Biochemist: This site on a carrier domain-containing protein from an unclassified Cellvibrio mixes charged side chains, which prefer water, with oily ones, which prefer burial. How does a binder accommodate both?

The target sequence is: MSDANVLTPINNRVQPDSVDGVSQRIFFHLKKRIDADYPDFTEPLRSDMSFDYIGLDSVSRVELVTDLANDFGIKLDPTAAYDFVTIGSLAEFVWSEISGTTLDLKKALGV

The starting minibinder, 70 residues long, is: SPVYEYEVEDLTPENAAEIRRRISKFSVSDDPDIQIDISEDSARFRGVGGGDIERILEFLYNMAERVKNQ

A model of the two together, with the target as the first chain:
Amino acid sequence: MSDANVLTPINNRVQPDSVDGVSQRIFFHLKKRIDADYPDFTEPLRSDMSFDYIGLDSVSRVELVTDLANDFGIKLDPTAAYDFVTIGSLAEFVWSEISGTTLDLKKALGV
Amino acid sequence: SPVYEYEVEDLTPENAAEIRRRISKFSVSDDPDIQIDISEDSARFRGVGGGDIERILEFLYNMAERVKNQ
Repeated sequence: MSDANVLTPINNRVQPDSVDGVSQRIFFHLKKRIDADYPDFTEPLRSDMSFDYIGLDSVSRVELVTDLANDFGIKLDPTAAYDFVTIGSLAEFVWSEISGTTLDLKKALGV
Repeated sequence: SPVYEYEVEDLTPENAAEIRRRISKFSVSDDPDIQIDISEDSARFRGVGGGDIERILEFLYNMAERVKNQ
């Protein structure tokens, strides 16, 4: 019995073309972890949520960054989710690394 | 206007190079209210302004401290 209607493996997915595309990938990985480890957290994820608010521990933050690096075929500093502490700020950073553009730090931090 | 200053001391040359590498990817260095001075053994972040400037400087300081303590 085939899972033909399940989304294709991550290697066959369309690469993001925007910050929003990166945010959706972060939501995907966080939702999997929340469903597994934090079943009582039932809020829809939003870009302005912090990893502290979600309750994501140190190991989970490193694993998230590693998942994103593997997904997009790029290198990321493993501590990025300690510097960019919200979903949106991490998405801005990861997008700047994918696209090779300079990160607007004021925009990423919401200042 | 308030003046904010943060400094990370006792960097190795490798720490200083990594901090420079990370900062080079941010556009914050174009802001006239922010000064970033990185030597072989220290990183200094200084700014003039309101809470927005302070938040940027705290970010840079915390990132630099993380590099030092890796």

Structural biologist: All the structures and outcomes here are computed predictions, untested by experiment. Mutations are always in the binder, and any residue numbered above 70 belongs to the target. Each round builds on the best design so far and is judged against it.

Biochemist: What happens with p.Ser27Thr/p.Met63Asn, in a loop and helix 2 respectively?

Structural biologist: The pair is predicted to be harmful and is dropped. Thr27 keeps serine's hydrogen bonds to the backbone of target Leu103, but Asn63 loses methionine's packing against target Asp83. The binder's Arg21 also loses its salt bridge to Asp77. The shorter, polar Asn63 may be responsible, though the two mutations aren't separated.

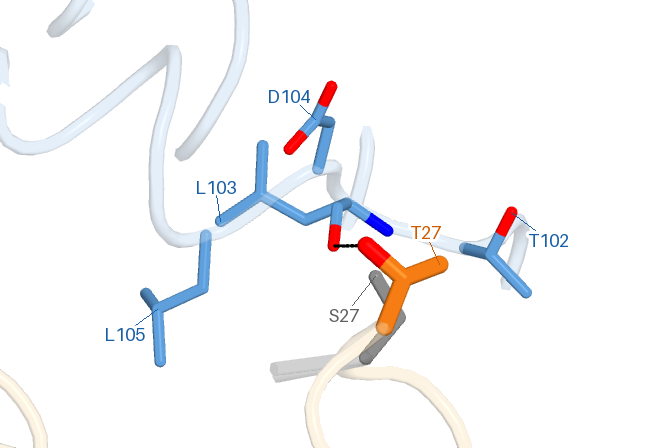
Binder mutation p.Ser27Thr, with the old side chain gray, the new one orange, and target Thr102, Leu103, Asp104 and Leu105 blue. Throughout, dashed lines are the polar contacts of just the one model drawn; only those that persist from model to model count as bonds in the text.

Biochemist: And p.Asp52Thr, in helix 2?

Structural biologist: The calculation disfavors it, so aspartate stays. Asp52 rests against target Val111, whereas threonine lies against Lys106. In helix 1, the binder's Arg21 loses its salt bridge to Asp77, and Arg22 stops packing there. Giving up the Val111 contact, or a negative charge near a lysine, could explain the cost.

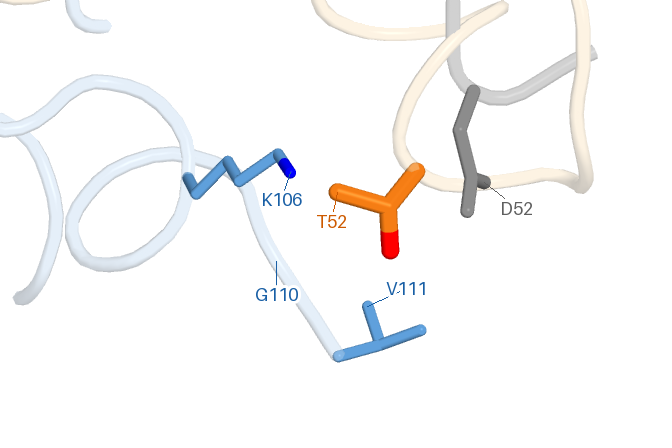
Binder mutation p.Asp52Thr beside target Lys106, Gly110 and Val111.

Biochemist: What about p.Phe59Leu, farther along that helix?

Structural biologist: That is predicted to be deleterious. The phenylalanine ring spans target Asp83, Phe84, Leu105 and Leu109. Leucine is still hydrophobic but no longer reaches Leu105, and the binder's Ile56 picks up that residue while letting go of Val111. The smaller side chain probably fills this patch less well, and Phe59 remains.

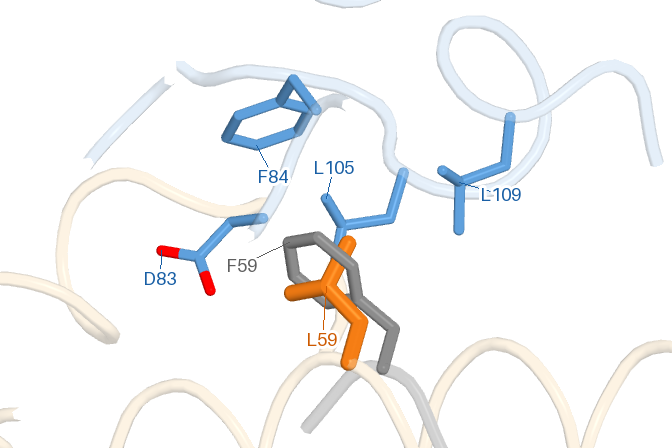
Binder mutation p.Phe59Leu among target Asp83, Phe84, Leu105 and Leu109.

Biochemist: How does p.Gln70Ser fare, at the binder's C terminus?

Structural biologist: It is predicted to be neutral and isn't adopted. Glutamine only grazes target Thr79 in this design, and serine makes no lasting contact, so there seems to be little to lose.

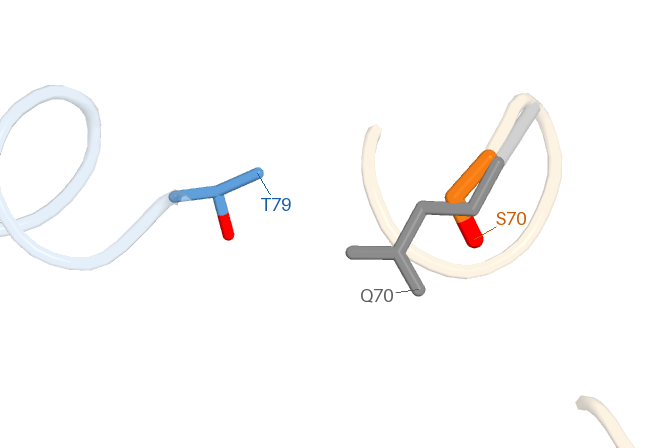
Binder mutation p.Gln70Ser with target Thr79.

Biochemist: What does p.Phe59His do?

Structural biologist: It is strongly disfavored by the calculation, so phenylalanine stays. Histidine touches the same target residues, Asp83, Phe84, Leu105 and Leu109, so the contacts alone don't explain this. I infer that burying its polar ring nitrogens against a mostly oily surface costs hydrogen bonds to water without adequate replacement.

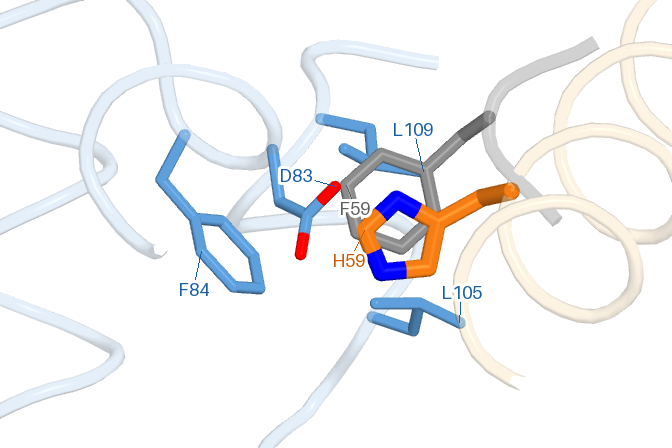
Binder mutation p.Phe59His among target Asp83, Phe84, Leu105 and Leu109.

Biochemist: And p.Val28Phe/p.Met63Phe, putting rings in the loop and helix 2?

Structural biologist: Together they are predicted to be harmless, with no gain, and aren't carried forward. Phe28 lies against target Leu105 as valine does, and Phe63 takes methionine's place against Asp83. The binder's Ser27 gains a backbone hydrogen bond with Leu105, while the salt bridges from Arg21 to Asp77 and from Arg22 to Asp83 disappear. Those changes may offset each other.

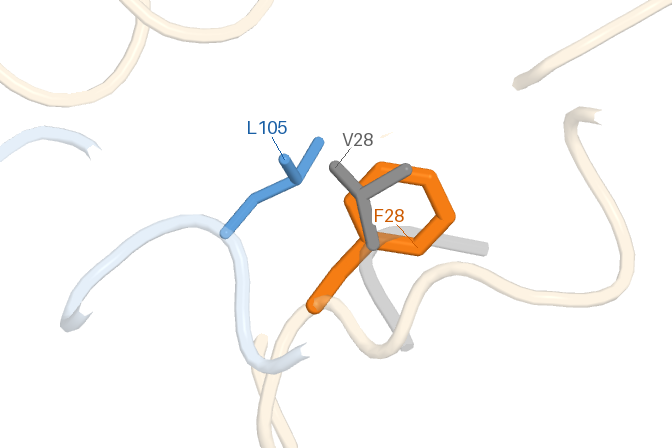
Binder mutation p.Val28Phe beside target Leu105.

Biochemist: What comes of p.Phe26Met, in the same loop?

Structural biologist: It is predicted to be beneficial, and Met26 joins the best design so far. Phenylalanine contacts target Phe84, Leu103 and Leu105, while methionine keeps only Leu103, so the contacts don't account for the gain. Perhaps a flexible hydrophobic chain lets the loop settle more comfortably than a rigid ring does.

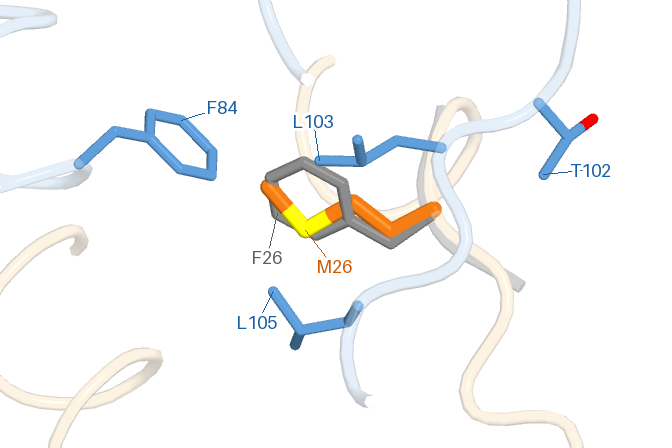
Binder mutation p.Phe26Met with target Phe84, Thr102, Leu103 and Leu105.

Biochemist: How about p.Arg22Met/p.Lys25Leu, both in helix 1?

Structural biologist: That pair is predicted to be very harmful and is discarded. Arg22 forms salt bridges with target Asp77 and Asp83, whereas methionine merely brushes Asp83. Leu25 preserves the backbone hydrogen bond with Leu103 but cannot replace lysine's salt bridge to Glu97. Removing positive partners from these acidic groups is the likely cause, though each mutation's share is unknown.

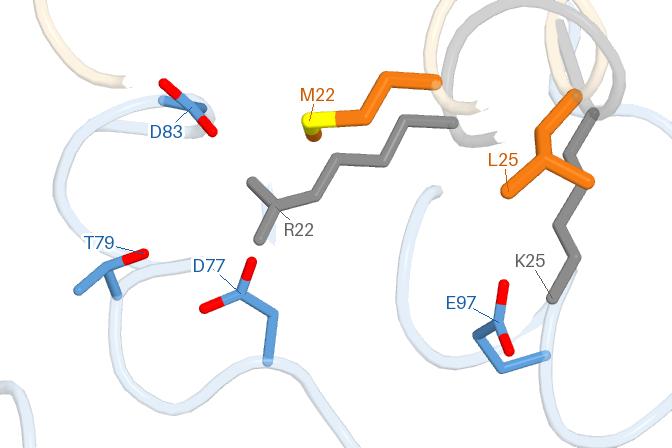
Binder mutations p.Arg22Met/p.Lys25Leu with target Asp77, Thr79, Asp83 and Glu97.

Biochemist: And p.Glu18Met/p.Asp52Glu, one in each helix?

Structural biologist: The combination is predicted to be neutral, and neither is kept. Binder position 18 has no stable contact with either side chain. Glu52 retains both aspartate's charge and its contact with target Val111, which may be why it is tolerated where threonine is not.

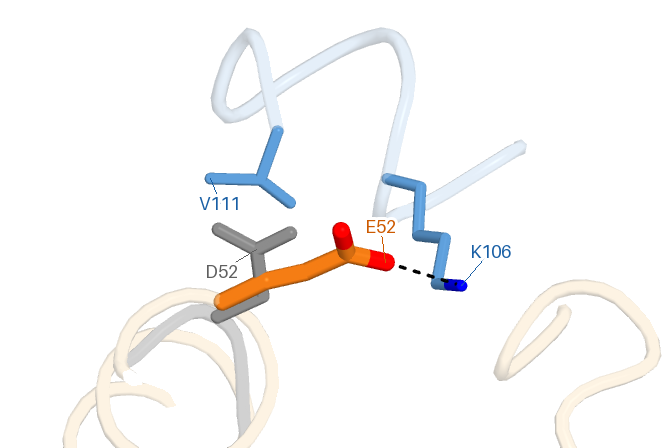
Binder mutation p.Asp52Glu beside target Lys106 and Val111.

Biochemist: What about p.Asp52Met/p.Arg66Tyr, toward opposite ends of helix 2?

Structural biologist: The calculation strongly disfavors this round, so both are dropped. Met52 trades target Val111 for Lys106. Arg66 packs against target Tyr82, hydrogen bonds to its backbone and forms a salt bridge with Asp83; tyrosine instead lies against Asp77 and Pro78. The binder shifts on the target, and its Arg22 loses its salt bridges too. Arg66 may help hold the orientation, but Met52 could share the blame.

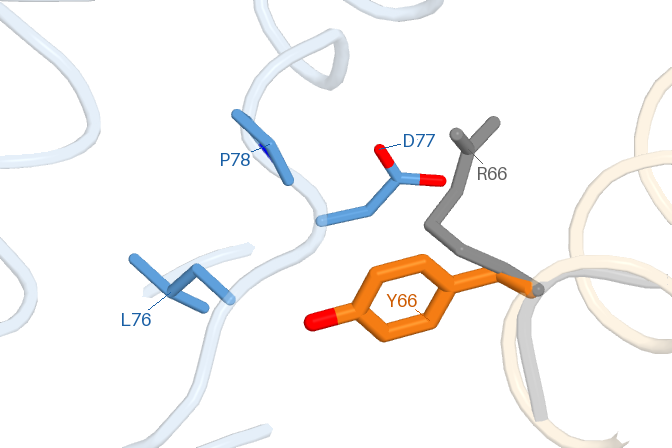
Binder mutation p.Arg66Tyr near target Leu76, Asp77 and Pro78, with the old binder overlaid on the new pose.

Biochemist: How does p.Glu18Asp/p.Ser29Asp turn out, in helix 1 and the loop?

Structural biologist: It is predicted to be harmless, leaving the best design so far unchanged. Neither position holds a steady contact before or after, which fits that result. Target Thr79 simply changes hydrogen bond partners, from the binder's Gln70, which engages it in the Met26 design, to Arg66.

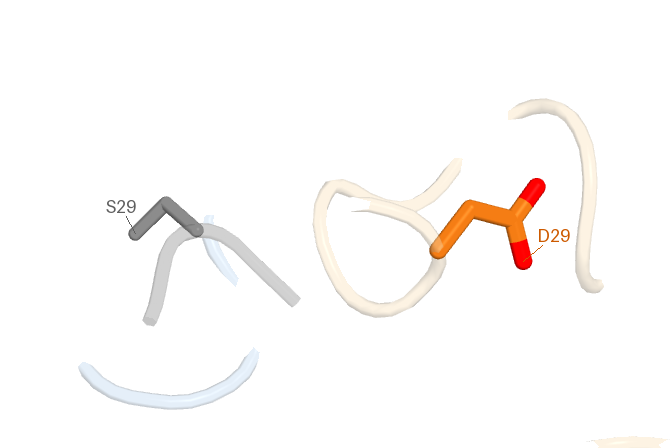
Binder mutation p.Ser29Asp, with the old binder overlaid on the new pose and no target residue near enough to draw.

Biochemist: What is the outcome for p.Phe59Gln, in helix 2?

Structural biologist: It is predicted to be highly deleterious and is rejected. Glutamine gains a hydrogen bond to the backbone of target Asp83, but of the ring's packing partners it keeps only Leu109. The binder's Leu60 now touches Leu105. The new hydrogen bond apparently cannot make up for the loss of broad hydrophobic coverage.

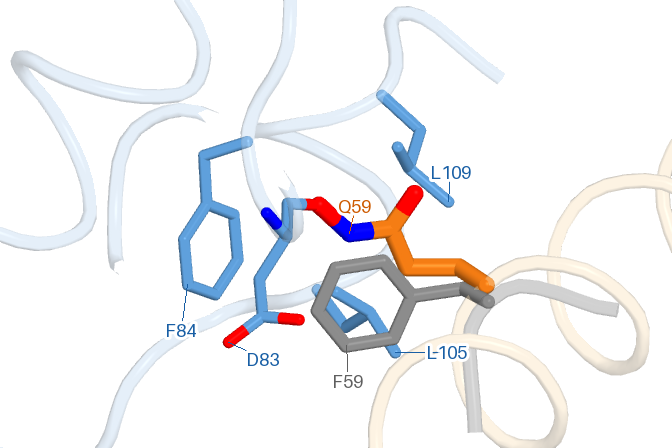
Binder mutation p.Phe59Gln among target Asp83, Phe84, Leu105 and Leu109.

Biochemist: And p.Lys25Arg, in helix 1?

Structural biologist: This one is predicted to be neutral, so lysine stays. Arginine maintains the salt bridge to target Glu97 and the backbone pairing with Leu103, and adds a hydrogen bond to the backbone of Ser96. Either positive side chain seems to serve, with no evident reward for the extra bond.

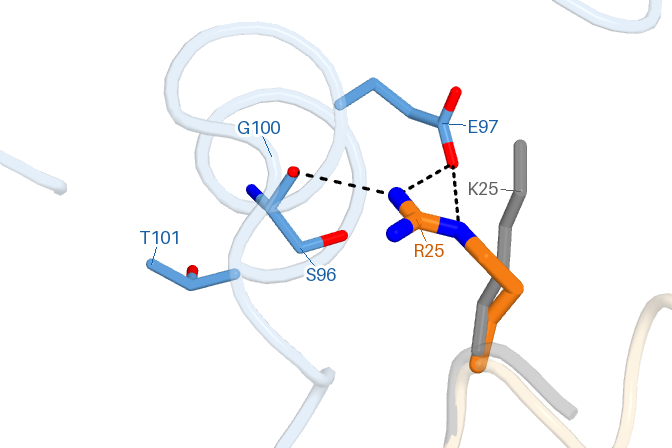
Binder mutation p.Lys25Arg with target Ser96, Glu97, Gly100 and Thr101.

Biochemist: What happens with p.Phe59Trp?

Structural biologist: Tryptophan is predicted to be harmless, though it doesn't displace phenylalanine. It covers target Asp83, Phe84, Leu105 and Leu109 as before and donates a hydrogen bond to the Asp83 backbone. Like histidine it has a ring nitrogen, but within a much larger nonpolar surface. Taken together, the variants suggest that this position needs a large, mostly hydrophobic ring.

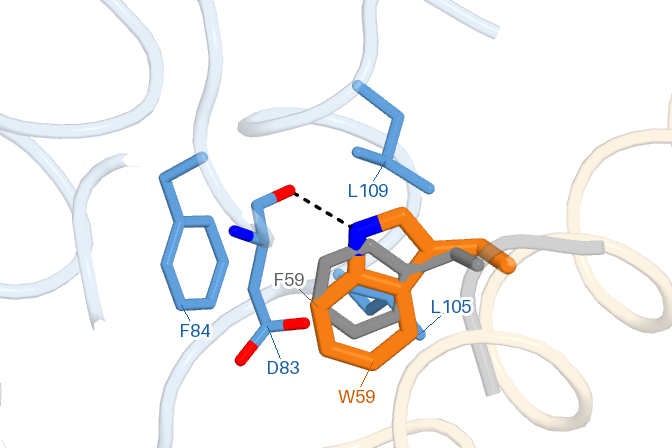
Binder mutation p.Phe59Trp among target Asp83, Phe84, Leu105 and Leu109.

Biochemist: How does the loop respond to p.Met26Ser?

Structural biologist: The mutation is predicted to be very harmful, and methionine is retained. Met26 rests on target Leu103, while the small, polar serine only skims Thr102 and Leu103. It probably leaves hydrophobic surface poorly covered, so merely reducing bulk is unlikely to be what this position needs.

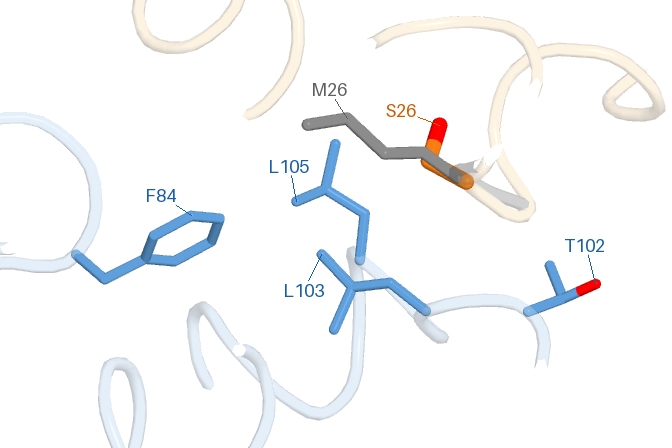
Binder mutation p.Met26Ser with target Phe84, Thr102, Leu103 and Leu105.

Biochemist: And p.Met26Ile/p.Gln35Glu, in the loop and strand 2?

Structural biologist: The pair is disfavored by the calculation and set aside. Isoleucine contacts target Leu105 instead of Leu103, and the binder's Gln70 loses its hydrogen bond to Thr79. Branching close to the backbone may fit this loop less well than methionine's unbranched chain. Position 35 has no persistent target contact either way, but its added charge could still matter.

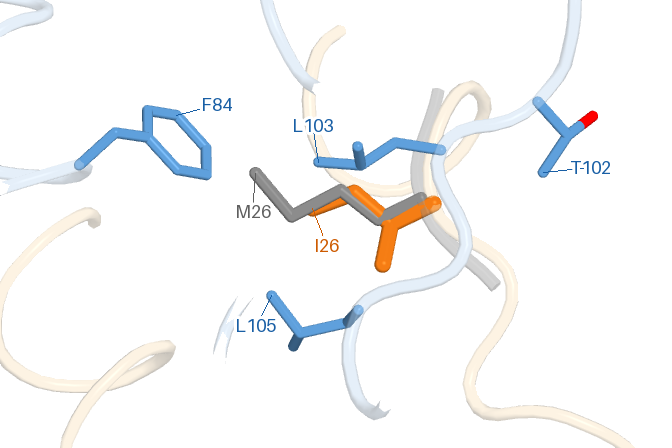
Binder mutation p.Met26Ile with target Phe84, Thr102, Leu103 and Leu105.

Biochemist: What about p.Val28Phe/p.Ile56Tyr, in the loop and helix 2?

Structural biologist: They are predicted to be helpful, and both enter the best design so far. Val28 hardly reaches target Leu105 in the Met26 design, whereas Phe28 packs against it. Tyr56 keeps isoleucine's contacts with Lys106 and Val111 and extends to Leu105 and Leu109. The binder's Met26 now meets Leu105 too, and Ser29 gains hydrogen bonds to Asp104. The rings plausibly enclose Leu105 more fully from both loop and helix. Phe28 also appears in an earlier neutral pair, but with a different partner and background, so Tyr56 cannot take sole credit.

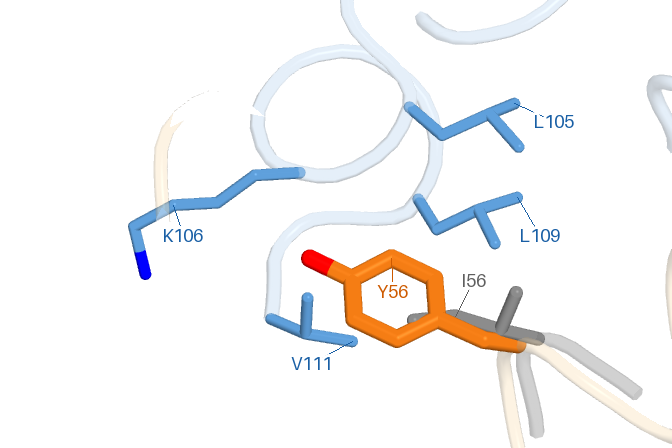
Binder mutation p.Ile56Tyr with target Leu105, Lys106, Leu109 and Val111.

Biochemist: And p.Phe28Tyr/p.Ser29Pro, side by side in the loop?

Structural biologist: That combination is predicted to be highly deleterious and isn't kept. Tyr28 still lies against target Leu105, but Pro29 replaces serine's hydrogen bonds to Asp104 with a contact to Lys106. The binder's Asp30 loses its own contact with Lys106, and Met26 moves from Leu105 back to Leu103. Proline lacks both a hydroxyl and a backbone amide hydrogen, making it a plausible cause, although tyrosine's added hydroxyl may contribute.

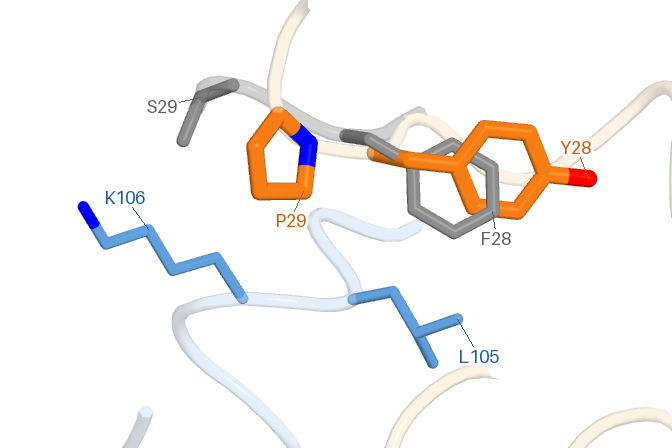
Binder mutations p.Phe28Tyr/p.Ser29Pro near target Leu105 and Lys106, with the old binder overlaid on the new pose.

Biochemist: Which design comes out best overall?

Structural biologist: The one carrying p.Phe26Met/p.Val28Phe/p.Ile56Tyr. The calculation strongly favors it over the start, and its interface is predicted with confidence.

Its sequence is: SPVYEYEVEDLTPENAAEIRRRISKMSFSDDPDIQIDISEDSARFRGVGGGDIERYLEFLYNMAERVKNQ

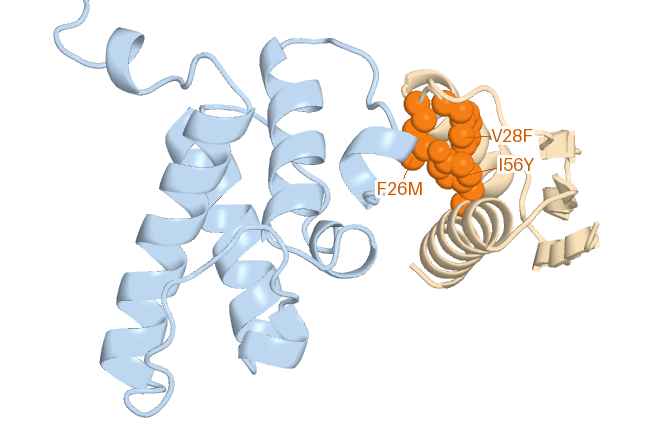
The whole final complex, with the target pale blue, the binder pale orange and side chains that differ from the start as orange spheres.

Biochemist: So what does this target want from a binder?

Structural biologist: The predictions favor a well-covered hydrophobic patch with positive charges alongside. Binder position 59 needs a large hydrophobic ring, phenylalanine or tryptophan, over target Phe84, Leu105 and Leu109. Phe28 and Tyr56 are favored as a pair around Leu105, and flexible methionine is the best of the residues tried at 26. The binder's backbone at 25 and 27 pairs with the target's around Leu103 and Leu105, while Ser29 hydrogen bonds to Asp104.

Beside that patch, the favored designs keep Arg22 and Arg66 facing the acidic surface of target Asp77 and Asp83, lysine or arginine at 25 facing Glu97, and an acidic residue at 52 next to Val111. The predictions argue against smaller or polar replacements at 59, serine at 26 and threonine at 52. Less certainly, because the evidence comes from paired mutations, they also argue against stripping those positive charges, or placing asparagine at 63 or proline at 29.